# Tuning a helical minibinder against a mixed hydrophobic and charged surface

This site on a carboxypeptidase regulatory-like domain-containing protein from Pirellulaceae posed an awkward chemical problem. Its strands exposed phenylalanine and methionine side chains among charged residues and proline-containing loops. A binder had to cover greasy surface while leaving the nearby polar groups access to water or a suitable partner.

Target sequence: MTGVVTKDGEPLGSVMVFFMPDPEKGNDGSMSRATTDSEGRYSLVFTGDGSTPGAVVGWHCVTVEDIASENFRGAGRPPEPRVGGVYMDPSHTPLKVEVVDGEQTIDLEVVGK

Starting minibinder, 94 residues: SLRPFERALRIFERPGGPKEGLAYLRENADRFTERMPEADRRRFRELIERAERGEATFADMREMARIAAKYYPPPDNAFFREFGLLIWYRLRRQ

Predicted complex (target, then binder):
Amino acid sequence: MTGVVTKDGEPLGSVMVFFMPDPEKGNDGSMSRATTDSEGRYSLVFTGDGSTPGAVVGWHCVTVEDIASENFRGAGRPPEPRVGGVYMDPSHTPLKVEVVDGEQTIDLEVVGK
Amino acid sequence: SLRPFERALRIFERPGGPKEGLAYLRENADRFTERMPEADRRRFRELIERAERGEATFADMREMARIAAKYYPPPDNAFFREFGLLIWYRLRRQ
Repeated sequence: MTGVVTKDGEPLGSVMVFFMPDPEKGNDGSMSRATTDSEGRYSLVFTGDGSTPGAVVGWHCVTVEDIASENFRGAGRPPEPRVGGVYMDPSHTPLKVEVVDGEQTIDLEVVGK
Repeated sequence: SLRPFERALRIFERPGGPKEGLAYLRENADRFTERMPEADRRRFRELIERAERGEATFADMREMARIAAKYYPPPDNAFFREFGLLIWYRLRRQ
């Protein structure tokens, strides 16, 4: 399960995504995660073993967290996060997606302002 | 090593796991906090206790994971995002 993360149409590199089965939609199981590359591309693996590709079938809440600021090692202040706090909170994220059986591409768009 | 934290995640993922997972964290707190200075050890334990009382928020679990992450270099520190989110996810579903 793969896709691209964009913000306002531009690829977002160095963000971490989590796909969490949505219990309000009757879905249960392990989370999946990925980190995007410089072109905003991600490929999910299950959190348990960290190496099995994919996600459970069903509806997911998706969080996006900007990790570029945490890896900042310059002398100045870290850059401001590119992703609003609502996307980082699993209780409030607007990103809801349905994972289906088989090969699937799910693109995620984060809206800035 | 990350092994105790990885074991904690597996417990939280089991049916009935949140109660057992919190007990595992509390009962083994010395192991989980062995790299931490006293202030961080105290705060980490406080956050587990809040979770046991049903009072923990998402921010609390994120803080707990971030405290632990300070003592692991990349890429191991990224594990603690998964750790914090999974614990919160399982606690929310109780």

All structures here came from modelling, and the effects on binding were computed from them rather than measured.

Initially, binder helix 5 lay across target Met16, Phe18, Met31 and Pro90, with helix 4 alongside. Each mutant was compared with the baseline, meaning the best design up to that point.

## 1. L85F

Binding-wise, the L85F mutant was predicted to be impaired. Binder Leu85, on helix 5, had nestled against target Phe18, Met31 and Pro90. Phenylalanine gave no reliable binding geometry, perhaps because its rigid ring fitted that space poorly. Leucine stayed.

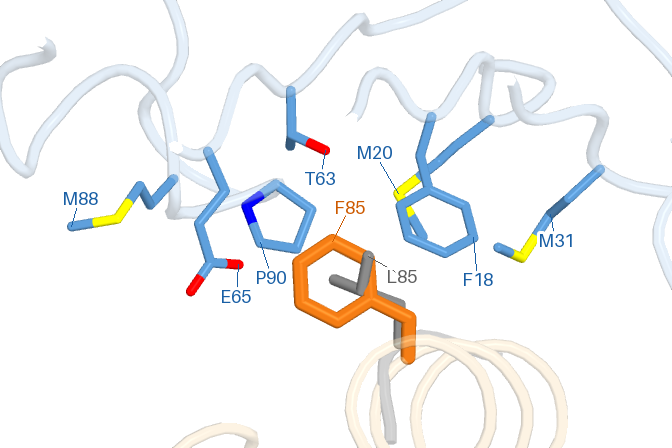
L85F near target Phe18, Met31 and Pro90, with the old side chain gray, the new one orange and target residues blue. These views use one predicted model apiece and draw its polar contacts as dashes; a bond that most other predictions lack is treated as absent in the text.

## 2. E6R and A78D

On this prediction, E6R with A78D would make binding stronger. On helix 5, Ala78 had touched target Met16, whereas Asp78 hydrogen-bonded to target Asn71. Position 6, on helix 1, had no persistent contact before or after. Binder Arg62 and Arg66 also gained salt bridges to target Glu70. Neither mutation could be credited alone, and both entered the baseline.

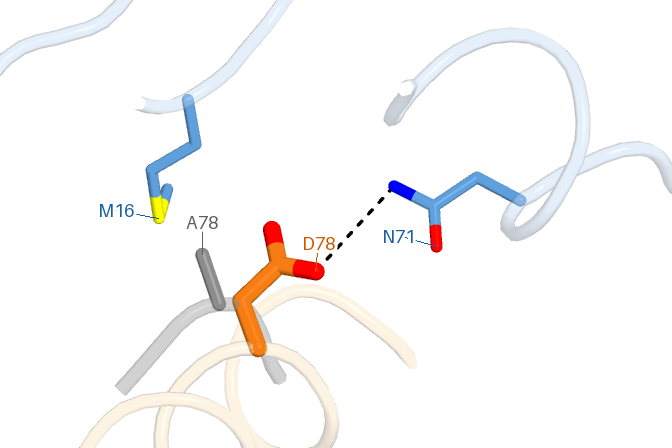
A78D beside target Met16 and Asn71.

## 3. E82N

The binder with E82N was expected to bind far less avidly than the baseline. Glu82, on helix 5, had contacted target Phe18 and Thr47, paired with Arg33 and hydrogen-bonded to the Gly48 backbone. The mutant could not be placed with confidence. Shorter, neutral asparagine plausibly gave up the salt bridge while keeping a polar group beside hydrophobic surface. It was dropped.

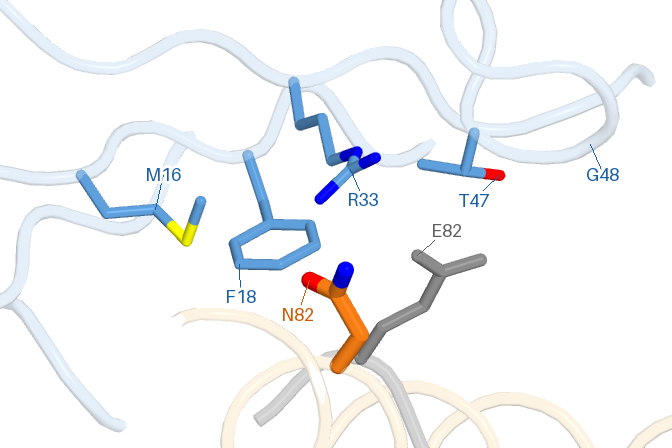
E82N with target Phe18, Arg33, Thr47 and Gly48.

## 4. E82A

With E82A in this binder, predicted binding went up sharply. Ala82 gave up glutamate's polar contacts and sat against target Phe18 and Met31, and the binder shifted. Helix 1 now engaged: its Arg6 hydrogen-bonded to the target Gly48 backbone, its Leu9 met target Thr47, and its Glu13 hydrogen-bonded to target Ser30.

Some contacts disappeared, including that between binder Asp78 and target Asn71. A small nonpolar side chain probably let the binder settle into a better overall fit. E82A was carried forward.

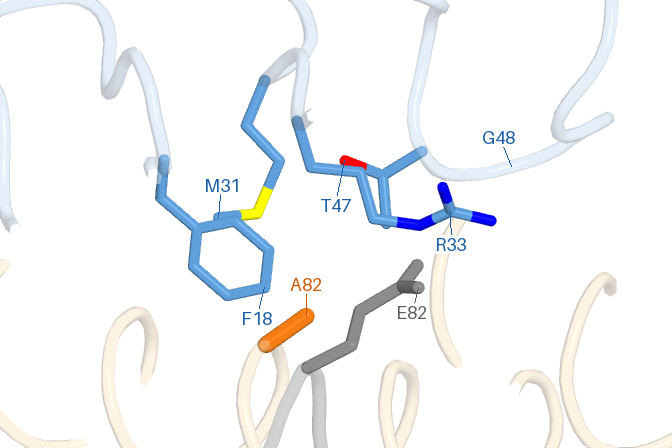
E82A with target Phe18, Met31 and Arg33.

## 5. E13L

In modelled binding, the E13L mutant was badly impaired. Glu13, on helix 1, had hydrogen-bonded to target Ser30 and the Met31 backbone. Leucine's side chain cannot make such bonds, which may explain why no convincing complex emerged. Glu13 was kept.

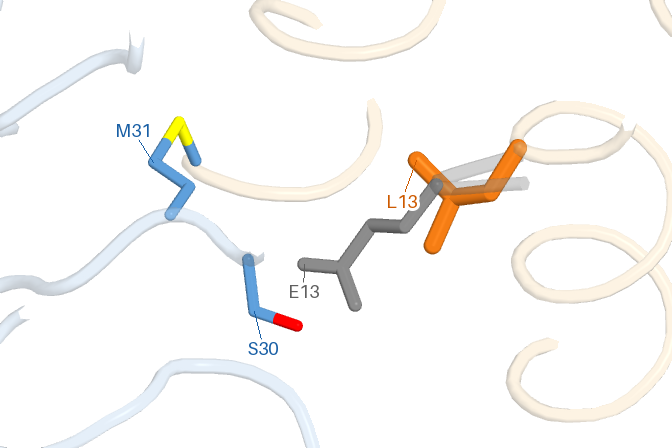
E13L beside target Ser30 and Met31.

## 6. R90K

By this calculation, R90K would leave binding about the same. Arg90, late in helix 5, had rested against target Asp28 and hydrogen-bonded to the Gly29 backbone. Lysine made no lasting contact, suggesting that those interactions contributed little. The baseline stood.

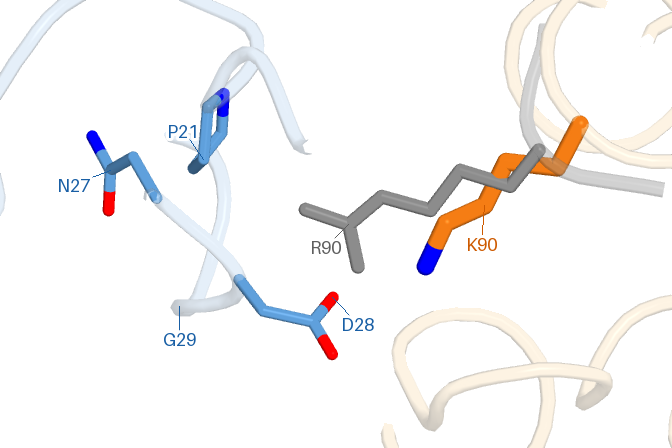
R90K near target Asp28 and Gly29.

## 7. R66K and R90Q

The binder carrying R66K and R90Q was predicted to bind much less avidly than the baseline. Arg66, on helix 4, had formed a salt bridge with target Glu70, but neither Lys66 nor Gln90 held a steady contact. The tolerance of R90K cast suspicion on position 66, although glutamine also removed a positive charge, so the cause remained unresolved. Neither was kept.

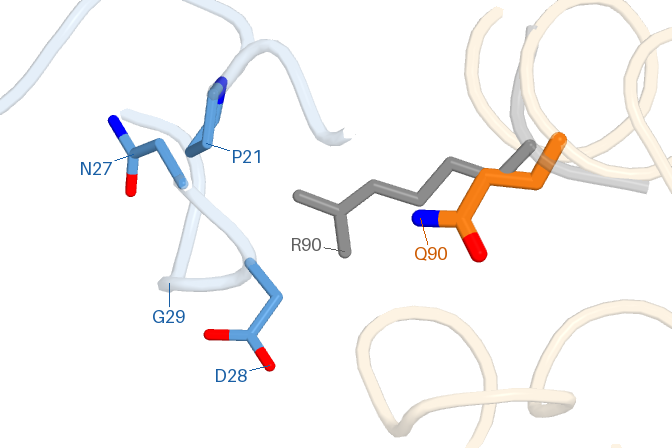
R90Q near target Pro21, Asp28 and Gly29.

## 8. L86F

When L86F was made, computed binding fell steeply. Both side chains at this helix 5 position touched target Met31. Elsewhere, binder Phe58 lost target Met88 and binder Asp78 lost target Arg33, though binder Arg81 regained a salt bridge to target Glu70. The larger ring may have nudged the interface out of alignment. Leu86 stayed.

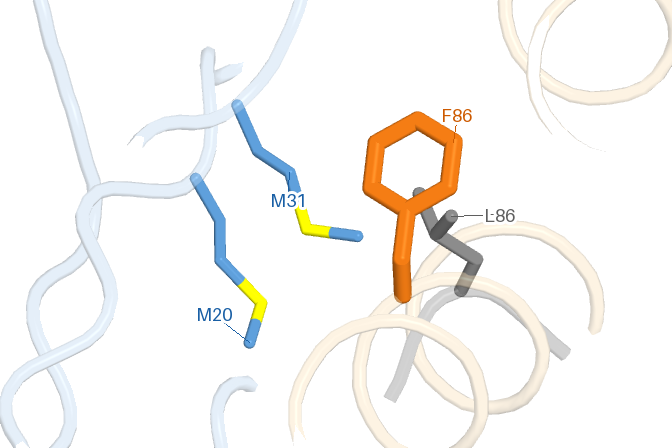
L86F beside target Met20 and Met31.

## 9. E13I

For binding, the E13I mutant was predicted to be severely impaired, and its placement on the target was uncertain. Like leucine, isoleucine could not replace glutamate's hydrogen bonds to target Ser30 and Met31. Together the results pointed to a need for polar chemistry here, and Glu13 remained.

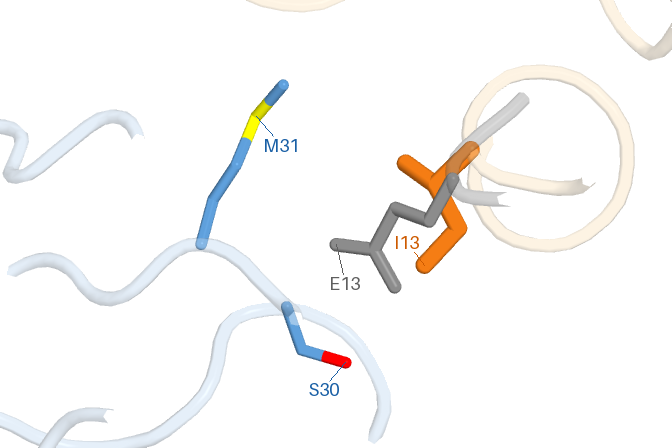
E13I beside target Ser30 and Met31.

## 10. L85V

On this prediction, L85V would make binding much weaker. In the current baseline, Leu85 lay among target Phe18, Met20 and Pro90. Valine yielded no dependable arrangement, possibly because it reaches less far and its beta branching suits helices less well. It was discarded.

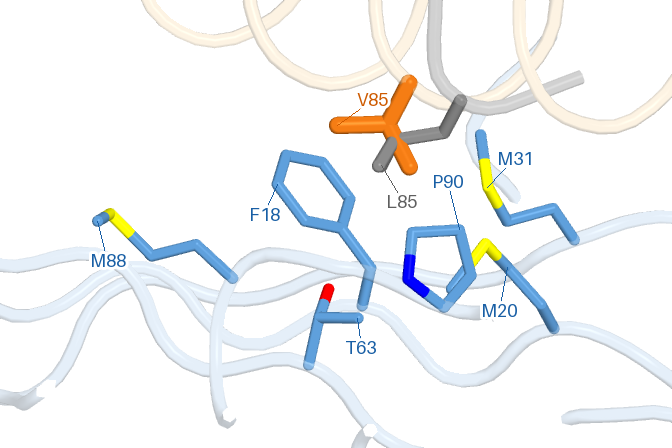
L85V among target Phe18, Met20 and Pro90.

## 11. A82S and L85E

With A82S and L85E, the binder was expected to hold the target far less tightly than the baseline did. Ala82 and Leu85 had jointly covered the patch around target Phe18, and their replacements gave no trustworthy complex. Burying a hydroxyl and a carboxylate there would probably cost favorable interactions with water, but their effects could not be separated. Both were dropped.

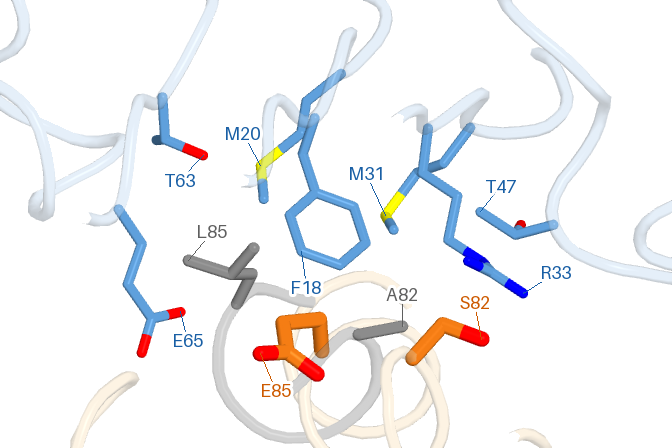
A82S and L85E with target Phe18, Met20 and Met31.

## 12. D78A

Once D78A was made, predicted binding went up. Asp78 had by now been touching target Met16 and forming a salt bridge with Arg33. Alanine kept only the Met16 contact, while the binder's Lys70 backbone gained a hydrogen bond to target Arg73.

A methyl group may have suited the neighboring methionine well enough to outweigh the lost ion pair. This return to the starting residue became part of the baseline.

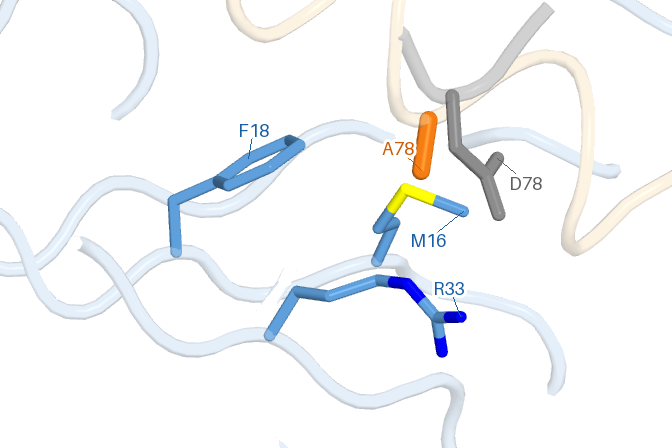
D78A with target Met16, Phe18 and Arg33.

## 13. W88Y

Binding-wise, the W88Y mutant was modelled as heavily impaired. Trp88, on helix 5, had lain against target Asp89 and Pro90 and hydrogen-bonded to that aspartate. Tyrosine retained only the proline contact. The indole apparently offered both breadth and a well-placed hydrogen-bond donor, and tryptophan stayed.

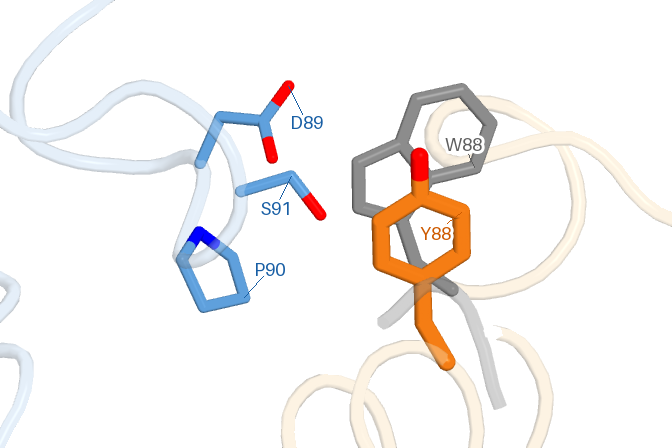
W88Y beside target Asp89, Pro90 and Ser91.

## 14. R81L and R92E

As computed, R81L with R92E would weaken binding greatly. Arg81, on helix 5, had leaned on target Phe18 and formed salt bridges with Glu65 and Glu70, whereas leucine merely grazed the ring. Binder loop position 92 only brushed target Ser91 in either form. The lost salt bridges were the likelier cause, though the charge reversal could have contributed. Neither mutation was retained.

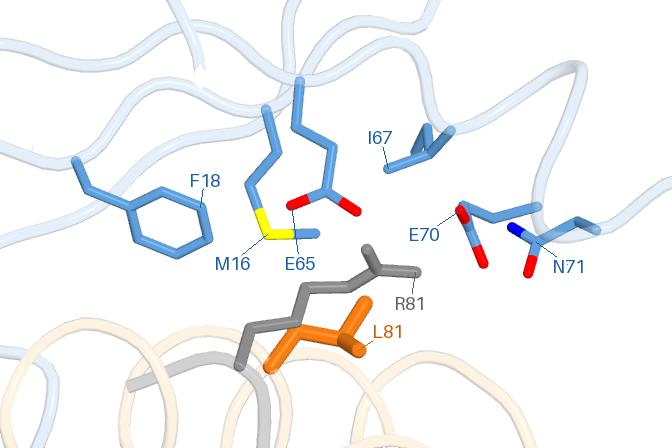
R81L with target Phe18, Glu65 and Glu70.

## 15. P4L and R90K

The binder with P4L and R90K was expected to bind about as avidly as the baseline. Position 4, on helix 1, had no stable target contact either way. Position 90 traded glancing contact with target Pro21 and Pro23 for an equally faint touch on Asp28. Both positions appeared peripheral, and the baseline was unchanged.

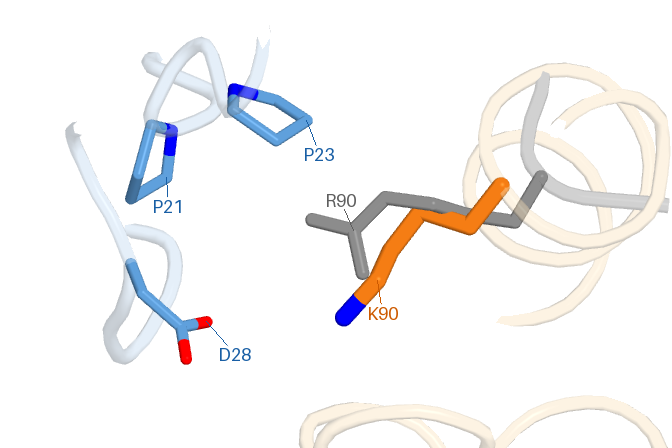
R90K near target Pro21, Pro23 and Asp28.

## 16. N77T and L86V

With N77T and L86V in helix 5, modelled binding dropped markedly. Thr77 lost asparagine's light contact with target Met16 and Asn71, while Val86 still reached target Met31. Binder Arg6 and Phe79 no longer rested against target Gly48. The beta-branched replacements may have disturbed the helix, but the contacts did not single out either. Both were discarded.

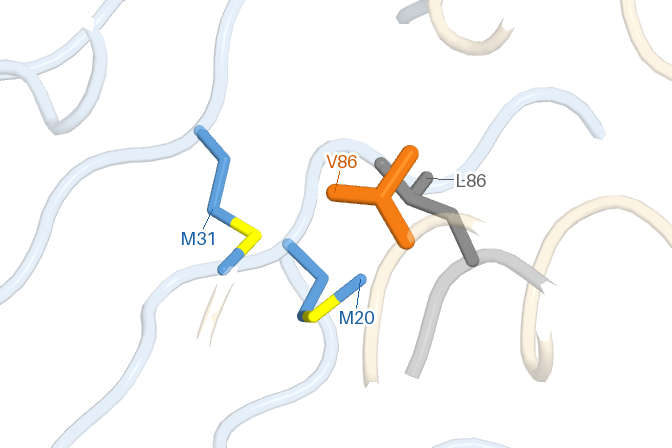
L86V beside target Met20 and Met31.

## 17. L85W

In predicted binding, the L85W mutant was severely impaired. Leucine had fitted between target Phe18, Met20 and Pro90, but tryptophan produced no credible bound structure, presumably because it was too bulky. Leu85 stayed.

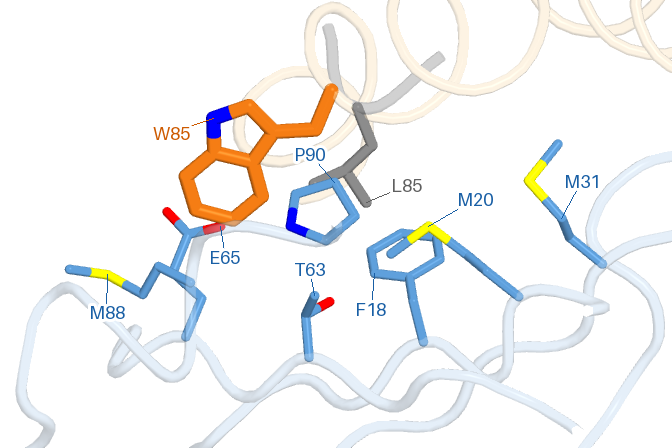
L85W among target Phe18, Met20 and Pro90.

## The resulting design

The best design was mutant 12, which differed from the start only by E6R and E82A. It was predicted to bind far better than the starting binder, with a confidently modelled interface.

Final sequence: SLRPFRRALRIFERPGGPKEGLAYLRENADRFTERMPEADRRRFRELIERAERGEATFADMREMARIAAKYYPPPDNAFFRAFGLLIWYRLRRQ

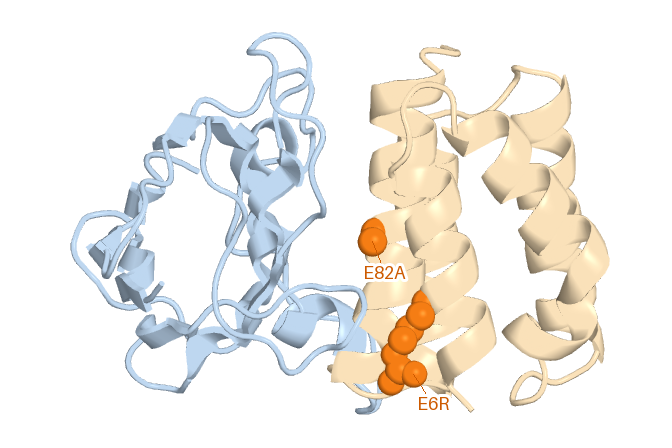
The final complex, with the target pale blue, the binder pale orange and side chains that differ from the start as orange spheres.

## What this target wants

The predictions favored closely sized nonpolar residues on binder helix 5: Ala82, Leu85 and Leu86 over target Phe18, Met20 and Met31, and, in the final geometry, Ala78 beside target Met16. Alanine at 78 and 82 outperformed acidic residues that paired with target Arg33, so a salt bridge was not automatically worth keeping.

Around that core, they favored specific polar partners: binder Glu13 for target Ser30 and the Met31 backbone, binder Trp88 for target Asp89, and probably binder Arg81 for target Glu65 and Glu70. Binder Arg6, Phe58, Arg62 and Tyr89 extended the interface, though none was tested alone.

On the binder, the predictions argued against aromatic rings at 85 or 86, valine at 85, asparagine at 82, aliphatic replacements at 13 and tyrosine at 88.